Student: The target is a pentapeptide repeat-containing protein from Cyanobacteriota.

Target sequence: MNVATLLQLYKAGKRDFSNVDLSGFNLAGVKLSRINLIRANLAHTVLKGSDLSGGFFIWANLSKADLSGAILIATDFSAANLQGANLAYSKLNEAVLTGSWLQKANLNHADLQGAIVAGANLVEANLRKADLRGTNFYGANLSKADLSEANMAHANLRGANLTGAIMPRQVTRAEKIKGDVPKIEVFKY

Starting minibinder: MSNLTKKERKDKVSELLVKVKFQGKQSDAEKLGDLFKKLQKYKDDEEKSNEILDKIIEVLEEIAK

Backbone model:
């Protein structure tokens, strides 16, 4: 399977690409919403800025894939391997990541609002500046994860392992009234 | 004990996940999260993995009702 053939079949209405090997392919910016990639090999695949919304990646291998800026709304990554994947600036609103492998994944600035991350392994993941409002981290392993400047309002952390995690700075009441993040440069004087 | 292989169990989990369009009742998401976490722990133990996969299938079948 090559990229041109994949896109041609998808355009013709094919959605079931389960078990395909697309490892190392360049799929930047493709529109593949609702695609079935169950058990697919997507290791090291470039998916930067792609639209994979509503897709199925159950059991898929996405290790070290580049998903930066991807639209992943309501995508199912249950039990997927995302170790070392780049998910920076991605939209993972309402995505399902239950039991996924996210060790050392880059989720910097990712939008995970309403995502289900129950039982996932996020050891040493980068979640700096991520939007985690309403995210369900029940039982997730967040040990040594970097949560600096993440918005964790209403996140469910029950049963999560936070050993060694870097937690968001607590915002004072005065800073909350301003409606902005704290300005660190004010303290350079 | 089912006669399914590990691969057949994983395939059935996938089929059920697609069917139920996981809506995340908090208790269902937590049950599945616990089970998938255990599956990660025992990934190299085929007998225990199959027991855990059977429990995942059972939970998903109940959601699908």
């Amino acid at each position: 399977m090559n990229v041109a053939t994949l896109l041609q079949l998808y355009k013709a209405g094919k959605r079931d690409f389960s078990n395909v090997d697309l490892s190392g392919f360049n799929l930047a910016g493709v529109k593949l919403s609702r695609i079935n990639l169950i058990r697919a090999n997507l290791a090291h695949t470039v998916l930067k800025g792609s639209d994979l919304s509503g897709g199925f990646f159950i059991w898929a291998n996405l290790s070290k894939a580049d998903l930066s800026g991807a639209i992943l709304i309501a995508t199912d990554f249950s039990a997927a391997n995302l170790q070392g994947a780049n998910l920076a600036y991605s939209k993972l609103n309402e995505a399902v990541l239950t039991g996924s492998w996210l060790q050392k994944a880059n989720l910097n600035h990712a939008d995970l609002q309403g995502a289900i991350v129950a039982g996932a392994n996020l050891v040493e993941a980068n979640l700096r500046k991520a939007d985690l409002r309403g995210t369900n981290f029940y039982g997730a392993n967040l040990s040594k994860a970097d949560l600096s400047e993440a918005n964790m309002a209403h996140a469910n952390l029950r049963g999560a392992n936070l050993t060694g995690a870097i937690m968001p700075r607590q915002v004072t009441r005065a800073e909350k009234i301003k409606g902005d993040v704290p300005k660190i440069e004010v303290f350079k004087y | 004990m089912s006669n399914l292989t590990k691969k057949e169990r994983k395939d059935k989990v996938s089929e059920l996940l697609v069917k139920v369009k996981f809506q995340g009742k908090q208790s269902d998401a937590e049950k599945l999260g616990d089970l998938f976490k255990k599956l990660q722990k025992y990934k190299d133990d085929e007998e225990k993995s199959n027991e855990i996969l059977d429990k995942i299938i059972e939970v998903l079948e109940e959601i699908a009702k």

All structures and binding effects discussed here come from prediction, not measurement.

How should the binder variant with D11G and E30S rank against the starting design?

Tutor: Far below it in predicted binding. On binder helix 2, E30 rests against target Y138 and hydrogen-bonds to target N156; the shorter serine keeps only the Y138 contact. Position 11 hardly reaches target R39 either way, but glycine may destabilize helix 1. Either mutation could be responsible, and the starting design remains the current lead.

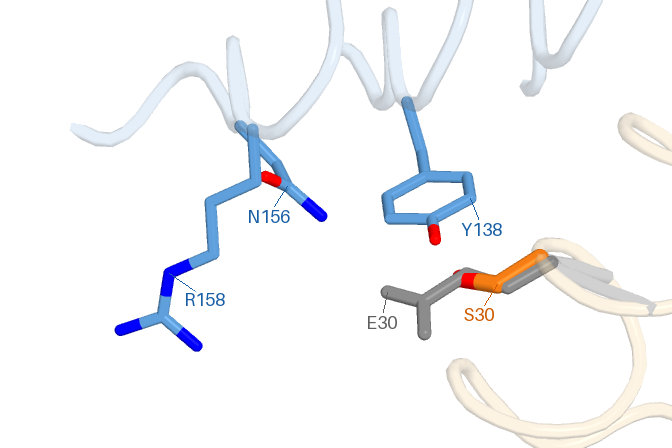
E30S near target Y138, N156 and R158, with the old side chain gray, the new one orange and target residues blue. The close-ups each come from a single predicted structure, whose polar contacts are dashed; the description keeps to bonds found in a majority of the models.

Student: Suppose D34Y and K37Q are present. Does this become a poorer binder?

Tutor: Yes, a far poorer one is predicted. Binder D34 lies against target Y138 and hydrogen-bonds to it, whereas tyrosine finds no stable contact. Glutamine at 37 preserves lysine's hydrogen bond to the backbone of target G139, so D34Y is the likelier cause, though it is not isolated.

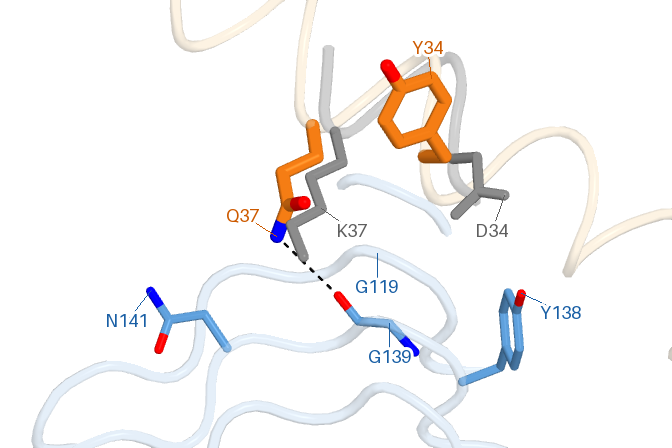
K37Q and D34Y with target G119, Y138, G139 and N141.

Student: Is the binder improved by K10L with Q40I?

Tutor: It appears not; predicted binding worsens sharply. Binder K10 contacts target W59, while Q40 sits against target W101 and hydrogen-bonds to the target backbone at G99 and S100. An isoleucine side chain cannot make those bonds, but the variant cannot be placed reliably on the target, so its contacts are unknown.

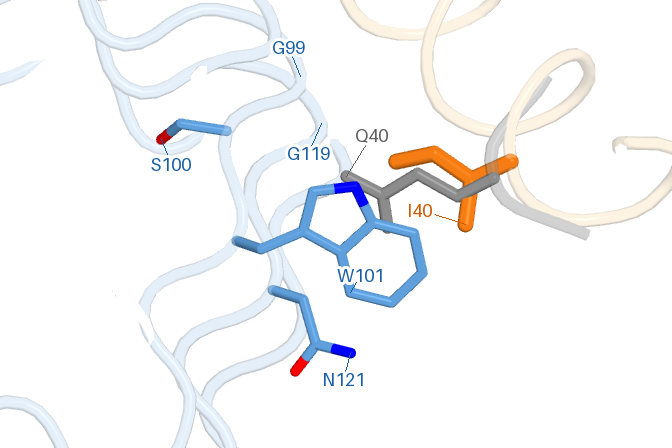
Q40I with target G99, S100, W101, G119 and N121.

Student: How do Q40F and L53F look for binding?

Tutor: Poor; modelled binding deteriorates greatly. Phenylalanine at 40 touches target G99 and W101 but gives up the backbone hydrogen bonds. On helix 3, either residue at 53 meets target W59. Binder L39 and K43 also lose contact with target W59 and W101, respectively, so the added bulk may disturb the fit.

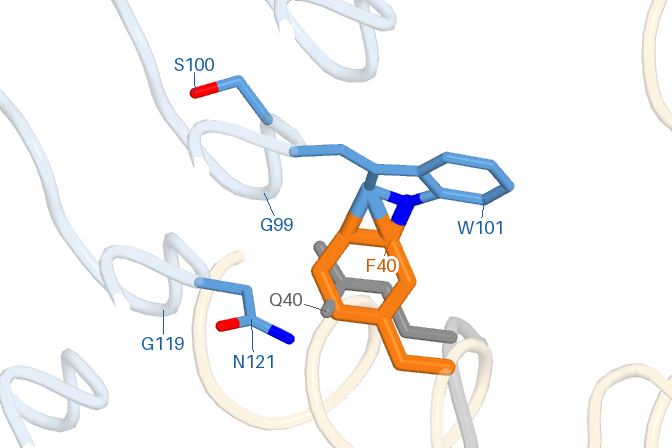
Q40F with target G99, S100, W101, G119 and N121.

Student: My colleague thinks the L17Q variant binds more poorly than the current lead. Is that true?

Tutor: Yes, the prediction agrees. Binder L17, on helix 1, nestles against target I58. Glutamine keeps that contact and adds a hydrogen bond to target S78, which perhaps fails to repay the cost of removing water from a polar group beside a hydrophobic one.

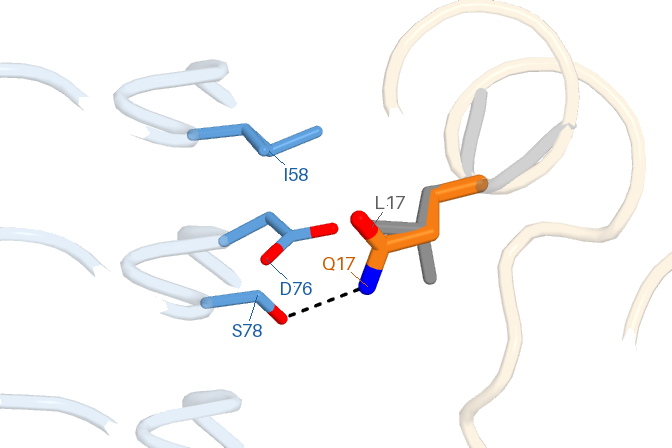
L17Q with target I58, D76 and S78.

Student: Where does K10M rank against the current lead?

Tutor: Above it in predicted binding. Lysine at this helix 1 position puts a positive charge near the likewise positive target R39. Neutral methionine plausibly relieves the repulsion, while keeping the packing and backbone hydrogen bond with target W59. Binder K7, A29 and K37 also gain contacts with target R39, I116 and G119, respectively. K10M is carried forward.

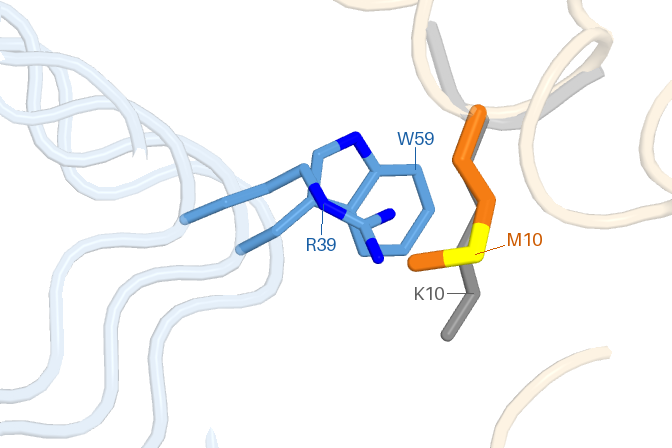
K10M with target R39 and W59.

Student: Suppose Q40L is added. Does binding suffer?

Tutor: Yes, severely, according to the prediction. Leucine still meets target W101 but cannot hydrogen-bond to the backbone of target G99 and S100, and binder K37 loses its contact with target G119. This single mutation suggests that hydrophobic contact cannot replace glutamine's amide here.

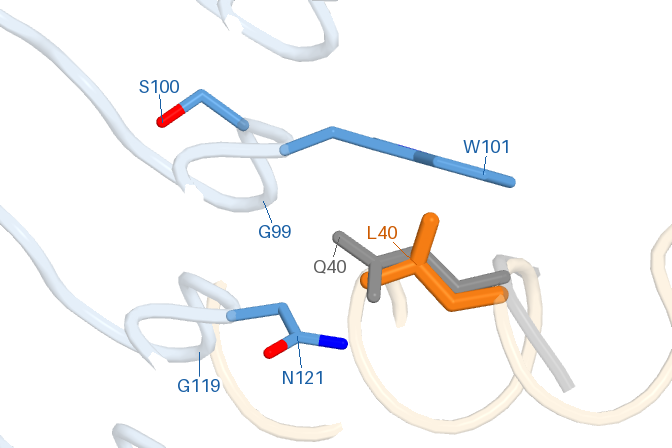
Q40L with target G99, S100, W101, G119 and N121.

Student: Do M10W and D11P improve the binder?

Tutor: Apparently not; computed binding is far worse. Binder M10 lies against target W59 and D11 grazes target R39, but the variant has no trustworthy bound arrangement to compare. Tryptophan may be too bulky, or proline, lacking a backbone amide hydrogen, may disrupt helix 1.

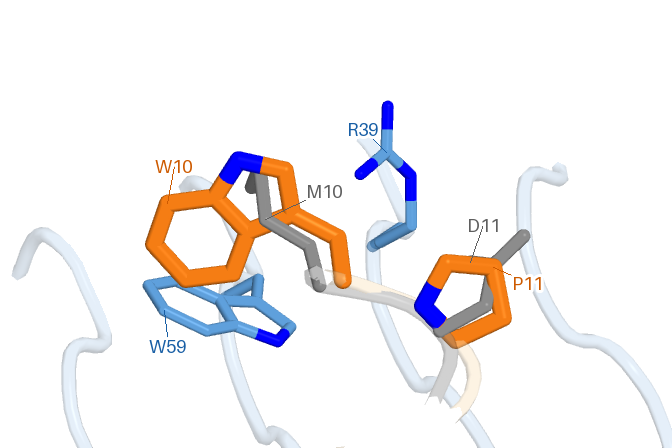
M10W and D11P near target R39 and W59, with the variant laid onto the earlier design's pose.

Student: How does L32N look?

Tutor: Poor, with a large predicted loss. Both residues only brush target T98. Binder K21 gains contacts with target F56 and A74, and E30 trades target Y138 for N136, while binder Q26 and A29 lose target N136 and I116. A polar residue may unsettle the packing of helix 2 within the binder, shifting the interface.

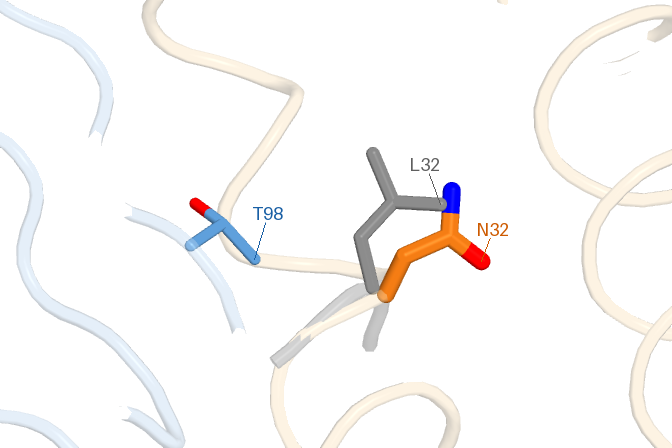
L32N with target T98.

Student: My colleague expects N50S to weaken binding. What is your opinion?

Tutor: Predicted binding is comparable. Neither residue at this helix 3 position engages the target consistently. Binder K37 stops packing against target G119, with no evident cost. The current lead keeps N50.

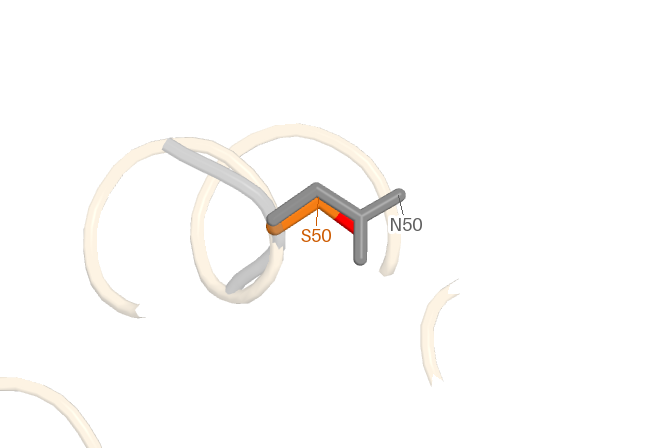
N50S, with no target residue close enough to be drawn.

Student: How should Q26S rank against the current lead?

Tutor: Above it, by prediction. Binder Q26, in a loop, hydrogen-bonds to target N136, whereas serine makes no lasting target contact. The contacts do not explain the gain. Q26S joins K10M in the current lead.

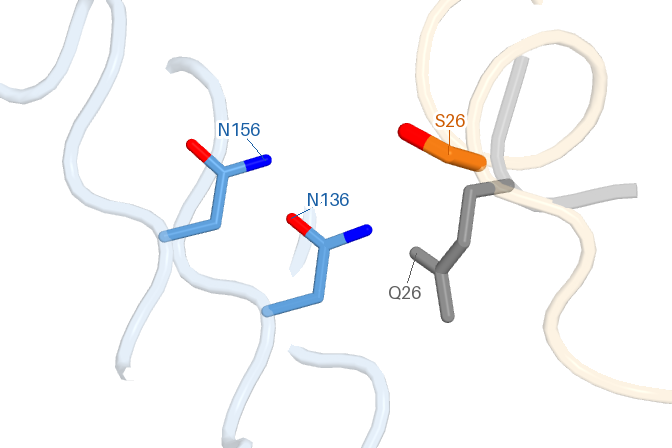
Q26S with target N136 and N156.

Student: With L39A, does this become a poorer binder?

Tutor: Yes, a much poorer one is expected. L39, on helix 2, is among several hydrophobic binder residues surrounding target W59. Alanine loses that contact, probably leaving a gap beside the ring.

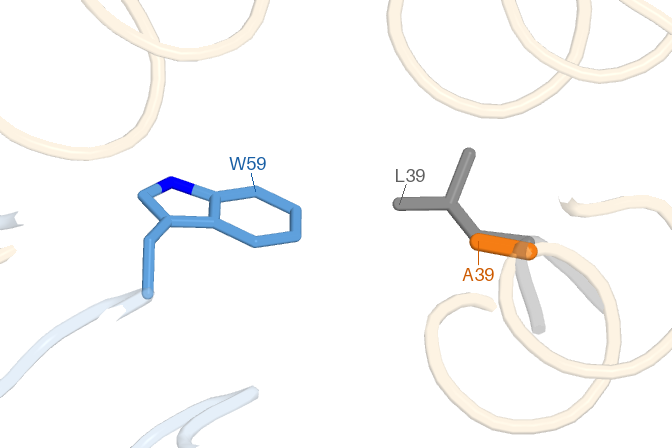
L39A with target W59.

Student: Is the binder improved by A29L with Q40K?

Tutor: It appears not; modelled binding falls steeply. Leucine at 29, like alanine, only skims target I116, A118 and N136. Lysine at 40 retains target W101 but loses the backbone hydrogen bonds, and binder D34 no longer packs against target Y138. The resemblance to Q40L points toward Q40K, without clearing A29L.

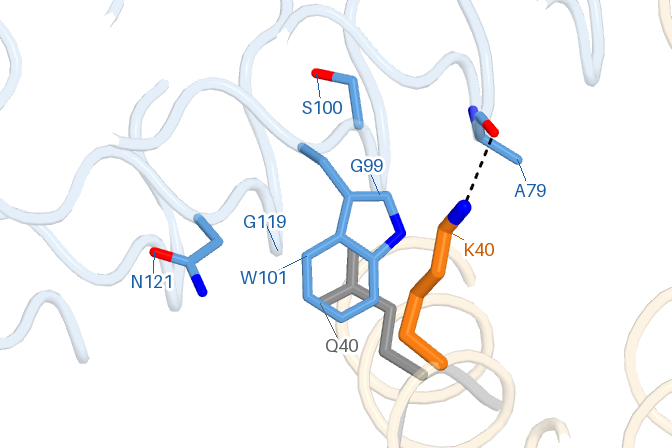
Q40K with target A79, G99, S100, W101, G119 and N121.

Student: How do A29P and L32M look for binding?

Tutor: Promising: predicted binding improves. Proline settles against target I116, which alanine only grazes, and binder F22 gains contact with target F56. Proline is often tolerated near the start of a helix, as here in helix 2. Methionine, like leucine, scarcely meets target T98, and unlike asparagine it stays hydrophobic. Both mutations are kept, though neither can be credited alone.

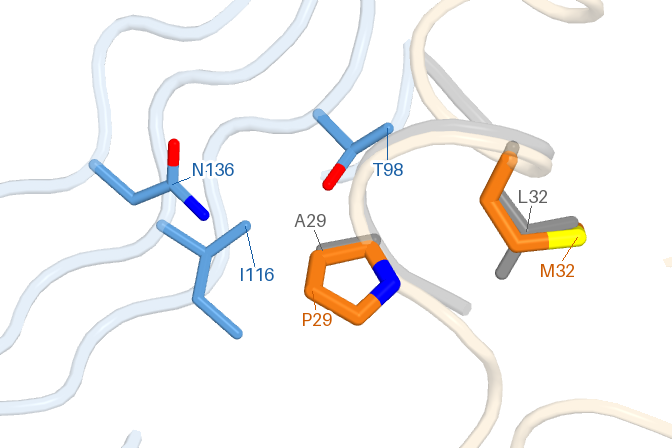
A29P and L32M with target T98, I116 and N136.

Student: Is it true, as my colleague thinks, that the variant with K21L and E30Y binds more poorly?

Tutor: Yes, far more poorly in the prediction. Leucine at 21 keeps contact with target F56 but loses lysine's hydrogen bond to the backbone of target A74. Tyrosine at 30 stays against target Y138 but exchanges a salt bridge with target R158 for a hydrogen bond to target N156. Binder K37 also loses target G119. Either lost polar interaction could matter, and the current lead stands.

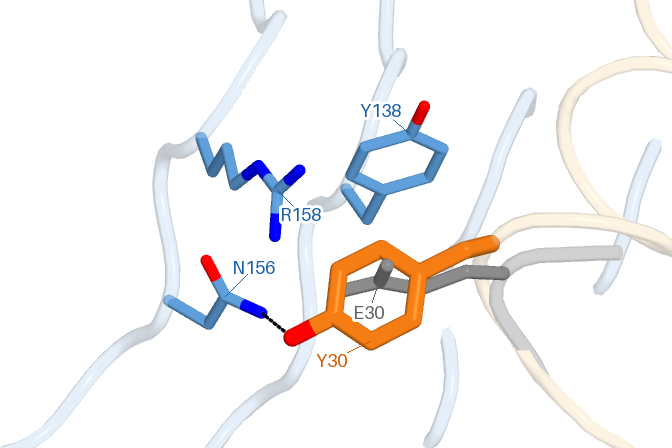
E30Y with target Y138, N156 and R158.

Student: Which design is best overall?

Tutor: The one carrying K10M, Q26S, A29P and L32M, which is predicted to bind far better than the start.

Final sequence: MSNLTKKERMDKVSELLVKVKFQGKSSDPEKMGDLFKKLQKYKDDEEKSNEILDKIIEVLEEIAK

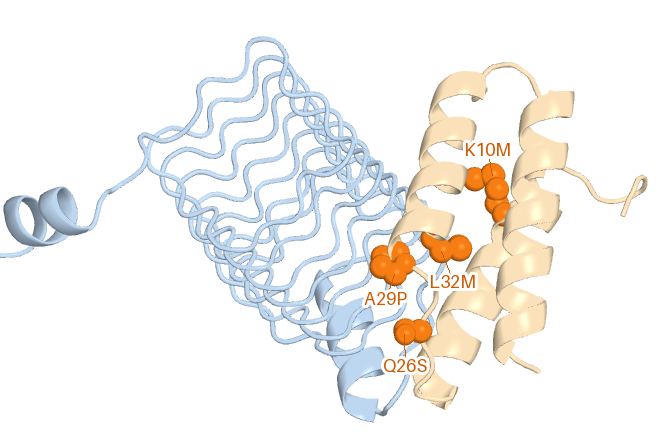
The whole final complex, with the target pale blue, the binder pale orange and side chains that differ from the start as orange spheres.

Student: What does this target want from a binder?

Tutor: The predictions favor hydrophobic side chains around target W59, supplied by binder M10, V13, F36, L39 and L53. Nonpolar contact continues with binder L17 against target I58, V18 and F22 against target F56, and P29 against target I116.

They also favor well-placed polar groups, especially binder Q40, which bonds to the backbone of target G99 and S100. The best design also keeps hydrogen bonds from binder D34 to target Y138 and from K21 and K37 to the target backbone, plus the salt bridge from binder E30 to target R158. Serine is preferred to glutamine at binder position 26, for unclear reasons.

In the binder, the predictions argue against replacing Q40, shrinking L39, putting polar amides at 17 or 32, or leaving a positive charge at 10. Glycine or proline at 11 and tyrosine at 30 or 34 also look risky, although that evidence comes only from paired mutations.